A phenylalanine in a loop near the N terminus is the landmark of this site on the target, the Mth938-like domain-containing protein. Other loops contribute a tyrosine, a tryptophan, several polar residues and the cysteine that ends the sequence shown. The binder is a helical miniprotein of 79 residues. All structures and effects on binding described here are computer predictions, not laboratory measurements.

Target sequence: MKITHYSFGKIVVDGNEYTQDLIVFPDKIFPSWWRKEGHCLCIEDLAEVLKNNVNILVVGTGAYERMRVPASLIEELKQKGIETFVSNTEKAVDLFNQFMDEGKNVAGAFHLTC

Starting binder: SRRRLREMTRIMTYLIRRYLPRKYRQFMRLIKLVEGKITEKQEKELLNIARVAAKPERPSEIKDIIELVPDILEKIASQ

Folding the sequences together gives this model.
């Protein structure tokens, strides 16, 4: 998987355009990613990440960082063997691609708008 | 350059009057203030935000998206 474009409300992954929030894995995409609380990420929102046995999670919090990622969630993921990196979505896309280039088992959970 | 700003303004005028009418006068003032300060990159971003707000994937987000435009314009105007 390679992300070749991100802008407010749009991402292009392996030549396919997506306009809804999504989770990108090394070999598949979980489209239409819905969160229980739109402004605050919780463990239930990450069920697909947990199913896919990844070692790294990159979280894009939106172009303007309006999705919050509690420190308690990051600690819970660490206890499950998942190292978590959080940033605005433009930076998160770049970091995801960097981990993919390094051959890492990474998932990217991207909020595409605010 | 000015074409993108004009198109964004037309879209946002409709959306602000419908969803955030109390911000309409401030929005129009901000448009005038950012002329001469706003970059091509900022124009492209604002137009894109306006187009997403006009066709939202999730209607519950529409006000949150619309509010970004006056906020961004205010920051540009105050540079």
């Amino acid at each position: 998987m390679k992300i070749t474009h991100y802008s407010f409300g749009k991402i292009v992954v392996d030549g396919n355009e997506y306009t809804q929030d999504l989770i990108v894995f090394p070999d598949k995409i979980f489209p239409s990613w819905w969160r229980k609380e739109g402004h605050c990420l919780c463990i239930e929102d990450l069920a697909e990440v947990l199913k896919n046995n990844v070692n790294i999670l990159v979280v894009g919090t939106g172009a303007y960082e309006r999705m919050r990622v509690p420190a308690s969630l990051i600690e819970e993921l660490k206890q499950k063997g998942i190292e978590t990196f959080v940033s605005n979505t433009e930076k998160a896309v770049d970091l995801f691609n960097q981990f993919m280039d390094e051959g890492k088992n990474v998932a990217g959970a991207f909020h595409l708008t605010c | 350059s000015r074409r993108r700003l004009r198109e964004m303004t037309r879209i946002m005028t409709y959306l602000i009057r419908r969803y955030l009418p109390r911000k309409y006068r401030q929005f129009m003032r901000l448009i005038k203030l950012v002329e001469g300060k706003i970059t091509e990159k900022q124009e492209k971003e604002l137009l894109n935000i306006a187009r997403v707000a006009a066709k939202p994937e999730r209607p519950s987000e529409i006000k949150d998206i619309i509010e970004l435009v006056p906020d961004i314009l205010e920051k540009i105007a105050s540079q």

The starting binder faces the target with helix 3 (E45, N48, I49, V52), helix 4 (E61, I65, L68, I72) and the loop between them (E57, R58). Each mutant is made from and compared with the template, meaning the best design so far, beginning with this one.

## I49R + R58W

Binder I49 rests against target F8 and Y64. Binder R58 hydrogen bonds to the backbone of target W33 and lies against W34, close to the like charge of R35. Predicted binding is greatly reduced, and the mutant has no reliable placement on the target. A likely cause is the charge introduced beside two aromatic rings at position 49, although the loop mutation may contribute.

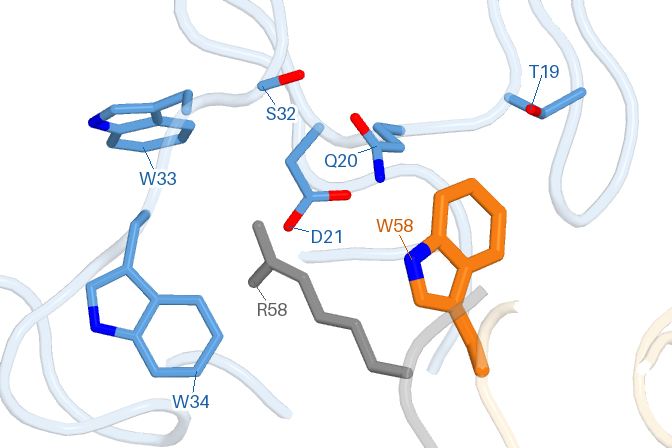
R58W overlaid on the template's pose near target W33 and W34, with the old side chain gray, the new one orange and target residues blue. Dashes in these pictures mark polar contacts in a single prediction; the text goes by what most predictions agree on, which may be fewer bonds.

## E45Y + V52I + L68R

In the template, E45 hydrogen bonds to target Y64, V52 touches target F8, and L68 nestles against target F8, Y64 and C114. The combination is predicted to impair binding severely. No convincing complex forms. Arginine seems a poor match for the largely nonpolar surroundings of position 68, but its effect cannot be separated from the others.

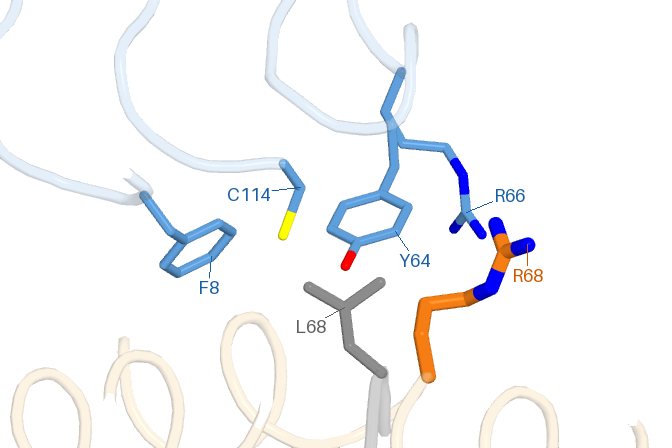
L68R superimposed on the template's pose, with target F8, Y64, R66 and C114.

## E57Y + R58I

Both mutations lie in the binder's loop, where E57 hydrogen bonds to target T19 and Q20, and R58 reaches target W33 and W34. Predicted binding is sharply reduced, leaving the binder's position uncertain. Replacing two flexible, charged side chains with more hydrophobic ones may cost the loop its polar contacts or alter its shape.

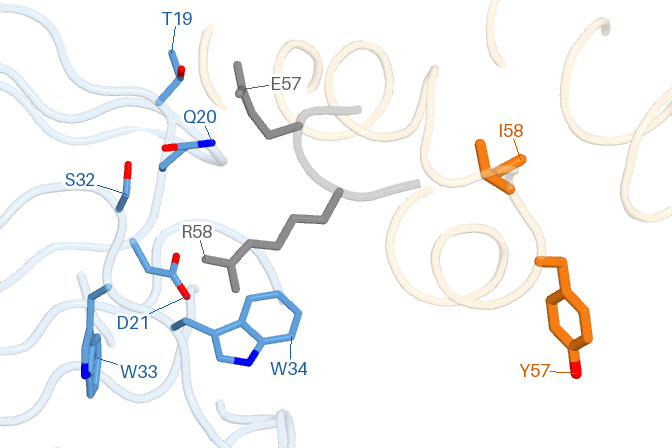
E57Y + R58I laid onto the template's pose beside target T19, Q20, W33 and W34.

## N48F + E57H + R58K

Binder N48 hydrogen bonds to the backbone of target F8, while E57 and R58 link the binder's loop to the target around T19 and W33. Here predicted binding is reduced by a wide margin. With no dependable pose, the new contacts are unknown. Phenylalanine cannot replace an asparagine's side-chain hydrogen bond, and histidine and lysine may not reproduce the loop's original geometry.

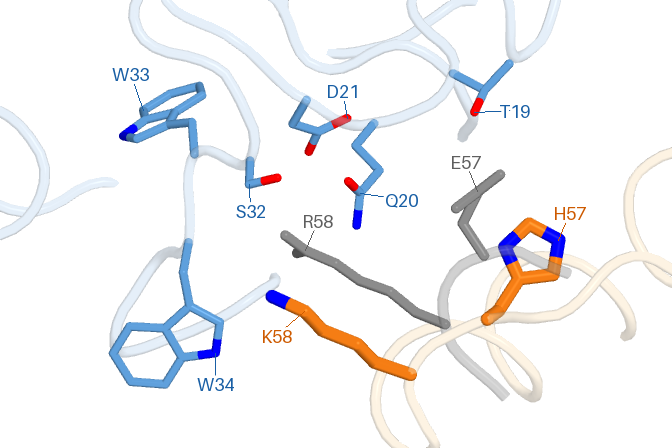
R58K + E57H near target T19, Q20, W33 and W34.

## E45Q + V52T

On binder helix 3, E45 hydrogen bonds to target Y64 and V52 leans on target F8. Both replacements preserve size, yet they are predicted to impair binding greatly. Q45 still bonds to the tyrosine and T52 still meets the phenylalanine, so the contacts do not explain the loss. One possibility is that threonine's hydroxyl is costly to bury against an aromatic ring.

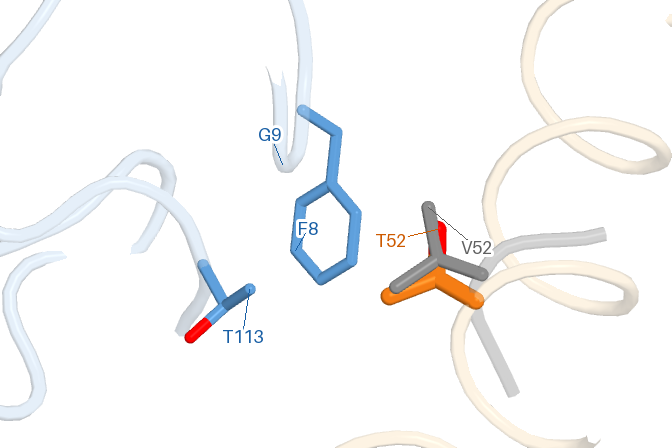
V52T beside target F8, G9 and T113.

## E57T + I65L

Binder E57 hydrogen bonds to target T19 and Q20, and I65 on helix 4 sits against target F8 and C114. Predicted binding is reduced. T57 touches the same neighbours without hydrogen bonding, and L65 keeps target F8 but trades C114 for T113. Binder E61 also loses its bond to target T113 and comes near the like charge of target D21. Lost polar contacts and shifted packing could both contribute.

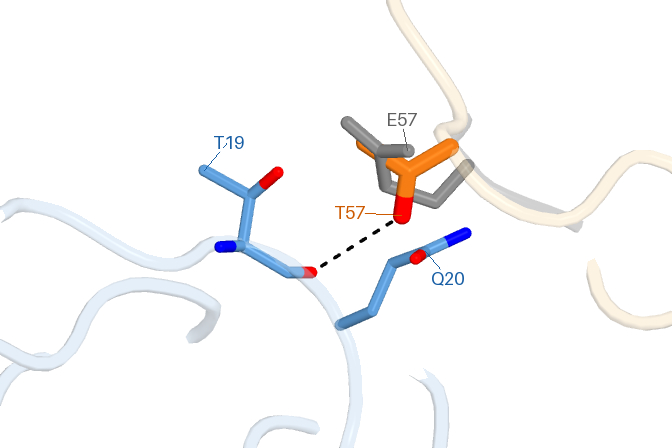
E57T with target T19 and Q20.

## N48L + E57Y + I65M

The template's N48 bonds to the backbone of target F8, its E57 bonds to target T19 and Q20, and its I65 contacts target F8 and C114. This set is predicted to impair binding. L48 now lies against target F8 and M65 spans target F8, T113 and C114, but Y57 only grazes target T19 and binder E61 loses its hydrogen bond. The extra nonpolar contact apparently does not make up for the missing bonds.

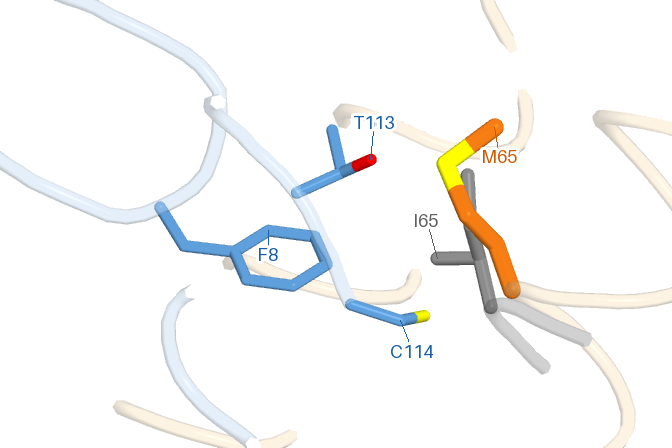
I65M among target F8, T113 and C114.

## R58Y + E61K + L68Q

Binder R58 contacts target W33 and W34, E61 hydrogen bonds to target T113, and L68 fits against target F8, Y64 and C114. Predicted binding is much reduced, and no trustworthy arrangement of the two chains emerges. As with L68R, a polar group at position 68 is a plausible cause, though the charge reversal at 61 and the loop mutation are also candidates.

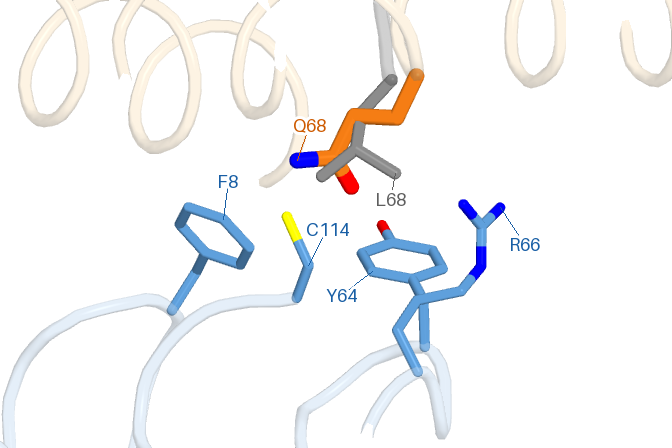
L68Q overlaid on the template's pose, with target F8, Y64, R66 and C114.

## K55S + P56R

Binder K55 ends helix 3 and P56 begins the loop, and neither has a lasting contact with the target. Predicted binding is improved, and this mutant becomes the template. R56 hydrogen bonds to the backbone of target T19, and binder I65 gains contact with target T113. Binder E57 lets go of target Q20, while R58 is no longer close to target R35. The arginine's reach to a backbone carbonyl probably helps, but removing proline or easing charge repulsion may matter too.

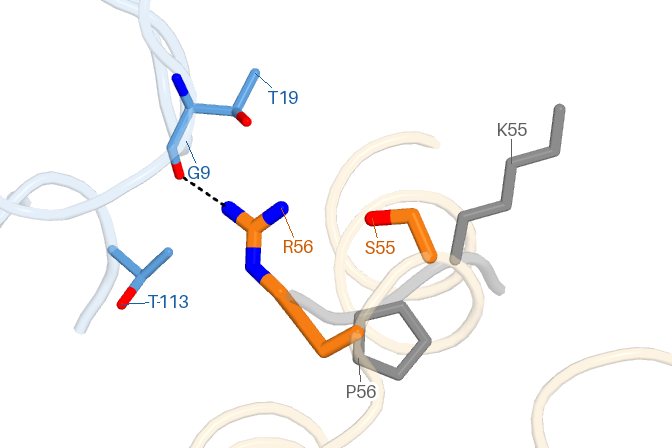
P56R + K55S near target G9, T19 and T113.

## E45Q + R58M

In the new template, E45 still bonds to target Y64, whereas R58 only brushes target W34. Predicted binding is essentially unchanged, and the template is kept. Q45 preserves the hydrogen bond, and M58 makes no persistent contact. Neither charge seems essential in this background, which points to V52T as the likelier problem in E45Q + V52T.

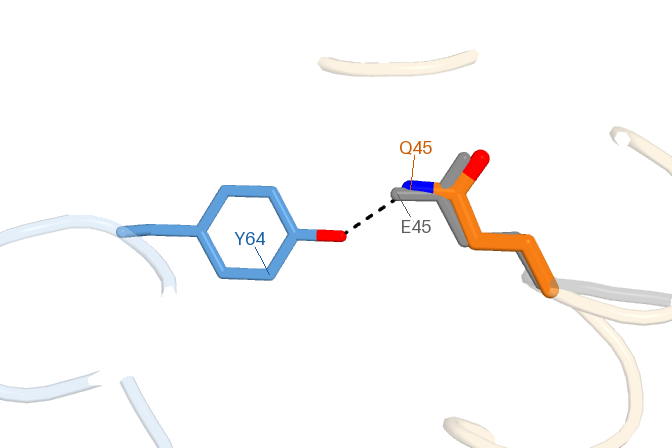
E45Q next to target Y64.

## I49M + I65L + D71E

Binder I49 contacts target F8 and Y64, I65 contacts target F8, T113 and C114, and D71 on helix 4 forms a salt bridge with target R66. Together the mutations are predicted to impair binding strongly. M49 and E71 keep their partners, but L65 again loses target C114, and binder L68 comes away from target F8. This suggests that the patch is sensitive to side-chain shape as well as hydrophobicity.

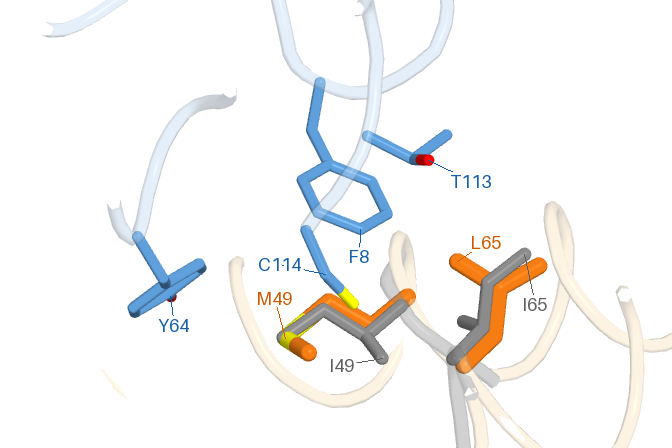
I65L + I49M with target F8, Y64, T113 and C114.

## E45K + R56Y

Both binder residues make hydrogen bonds, E45 to target Y64 and R56 to the backbone of target T19. Predicted binding is heavily reduced, and the mutant cannot be placed with confidence. Lysine cannot accept a hydrogen bond as glutamate and glutamine can, and tyrosine lacks arginine's flexible donor group, so both links may be lost.

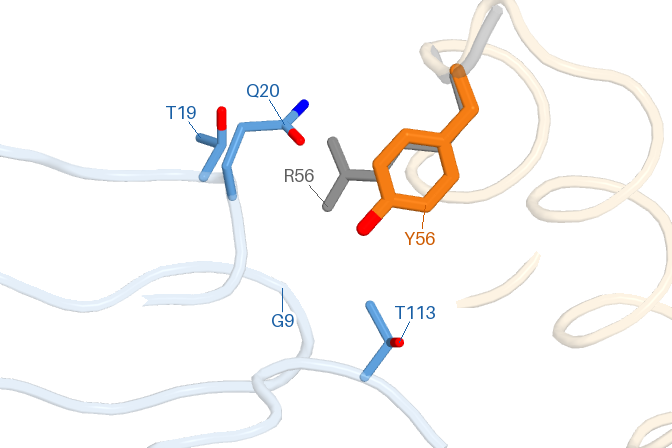
R56Y superimposed on the template's pose near target G9, T19, Q20 and T113.

## I65T + L68F

These neighbours on binder helix 4 both touch target F8 and C114, with I65 also reaching target T113 and L68 target Y64. Predicted binding is greatly reduced. T65 retains only target F8, and F68 lies against target R66 and C114, away from the aromatic pair. Binder R56 gains packing with target T19, but E45 loses its bond to target Y64. A smaller, polar residue beside a bulkier ring probably disturbs the fit.

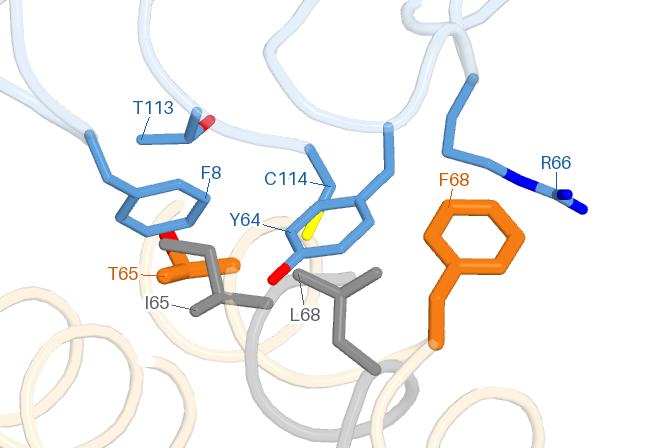
L68F + I65T with target F8, Y64, R66, T113 and C114.

## K41A + N48V + I72L

On binder helix 3, K41 has no stable target contact and N48 now only skims target F8. On helix 4, I72 rests on target Y64. The mutations are predicted to improve binding, and all three pass into the template. The new residues have much the same contacts as the old, leaving the gain unexplained. Leucine may fit the tyrosine better or favor the helix, but no mutant isolates it.

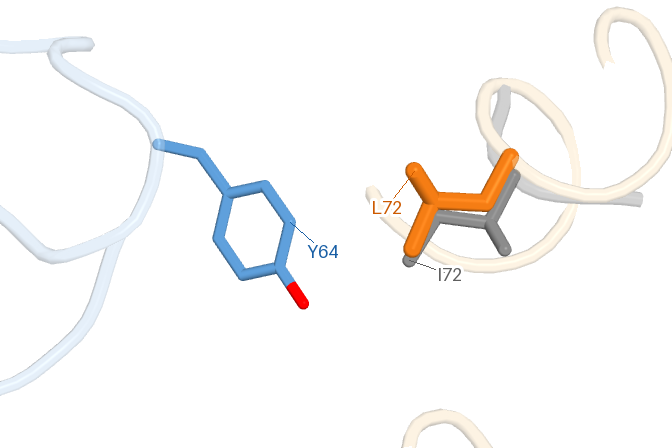
I72L beside target Y64.

## I16T + P70I

Binder I16 is in helix 1 and P70 is in helix 4, and neither is in regular contact with the target. Predicted binding is improved, so both mutations are carried forward. The new residues do not engage the target either, and binder I65 loses its contact with target T113, so any benefit appears indirect. Replacing proline restores a backbone hydrogen-bond donor and may steady the helix that carries L68, D71 and L72.

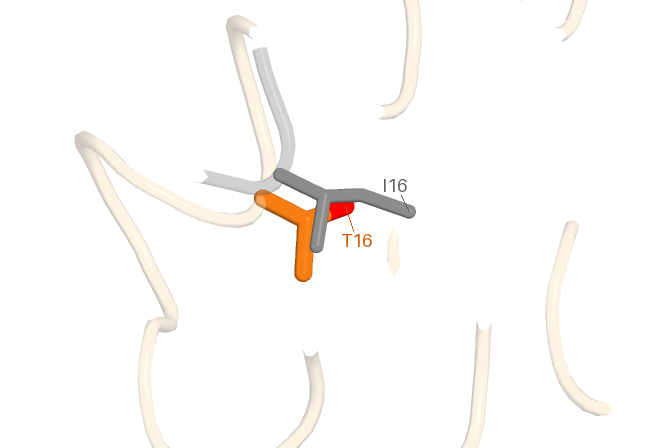
I16T, with no target residue near enough to be drawn.

## I49D + E67D

Binder I49 lies against target F8 and Y64, while E67 on helix 4 makes only glancing contact with target R66. The pair is predicted to impair binding severely, and no well-defined complex results. The likelier cause is aspartate at 49, which removes nonpolar surface and brings a charge to the aromatic rings.

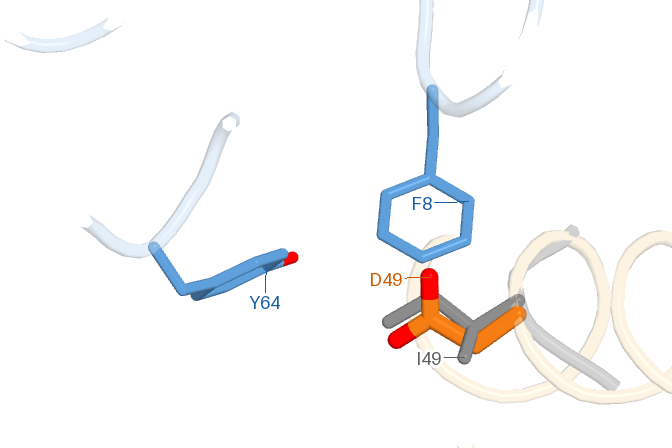
I49D laid onto the template's pose beside target F8 and Y64.

## I49R + E67R

The same binder positions now take arginine, replacing I49 against target F8 and Y64 and E67 at the fringe of target R66. Again predicted binding is sharply reduced, with no reliable pose. R67 could repel the target's arginine, but every mutant with a charge at 49 fares this way, suggesting that neither sign suits that position.

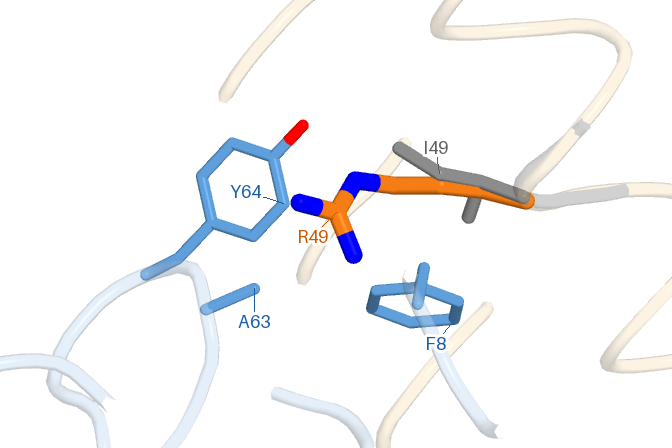
I49R overlaid on the template's pose, with target F8, A63 and Y64.

## E45G + V48M

Binder E45 hydrogen bonds to target Y64, and V48 has only light contact with target F8. Predicted binding is much reduced, and the template stands. The binder's placement is too uncertain to assign contacts. Glycine removes the bonding side chain and may loosen helix 3, while methionine could crowd the phenylalanine.

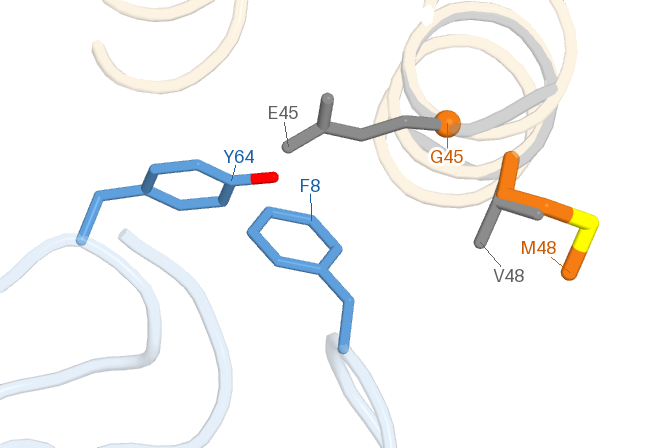
E45G + V48M superimposed on the template's pose near target F8 and Y64.

## The resulting design

The best design overall is the template reached with I16T + P70I. It carries I16T + K41A + N48V + K55S + P56R + P70I + I72L, and its predicted binding is greatly improved over the start, with a confidently modelled interface.

Final binder: SRRRLREMTRIMTYLTRRYLPRKYRQFMRLIKLVEGKITEAQEKELLVIARVAASRERPSEIKDIIELVIDLLEKIASQ

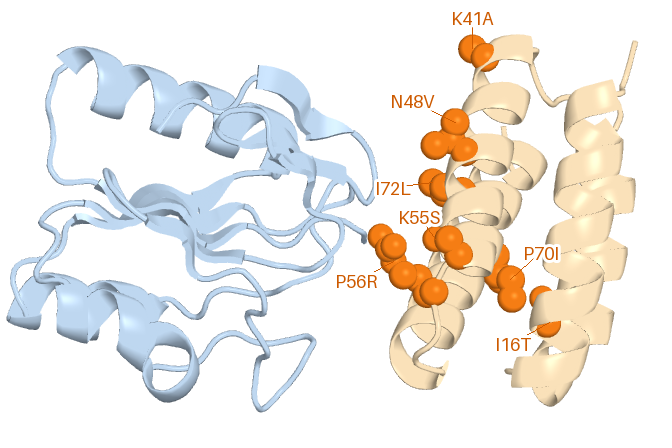
The final complex, with the target pale blue, the binder pale orange and side chains that differ from the start as orange spheres.

## What the target favors

The predictions favor an aliphatic binder surface fitted around target F8, Y64 and C114. Binder I49 and L68 each contact both aromatic rings, V52 and I65 add to the cover on the phenylalanine, and L72 rests on the tyrosine. I65 and L68 also reach the cysteine.

Polar contacts surround this core. Binder position 45 appears to need a hydrogen-bond acceptor for target Y64, such as glutamate or probably glutamine. Binder R56 bonds to the backbone of target G9 and T19, D64 bonds to target H39, and D71 pairs with target R66. Binder R58 lies against target W34 but seems replaceable once R56 is present. A helix 4 free of proline may help hold these groups in place.

The predictions argue against charged or polar residues at binder positions 49, 52, 65 and 68, and against glycine, lysine or tyrosine at 45. Even mutants with hydrophobic replacements in the core have reduced predicted binding, so the favored approach is to preserve its shape and vary the rim and supporting scaffold. Because the mutations all come in groups, each single-position preference remains an inference.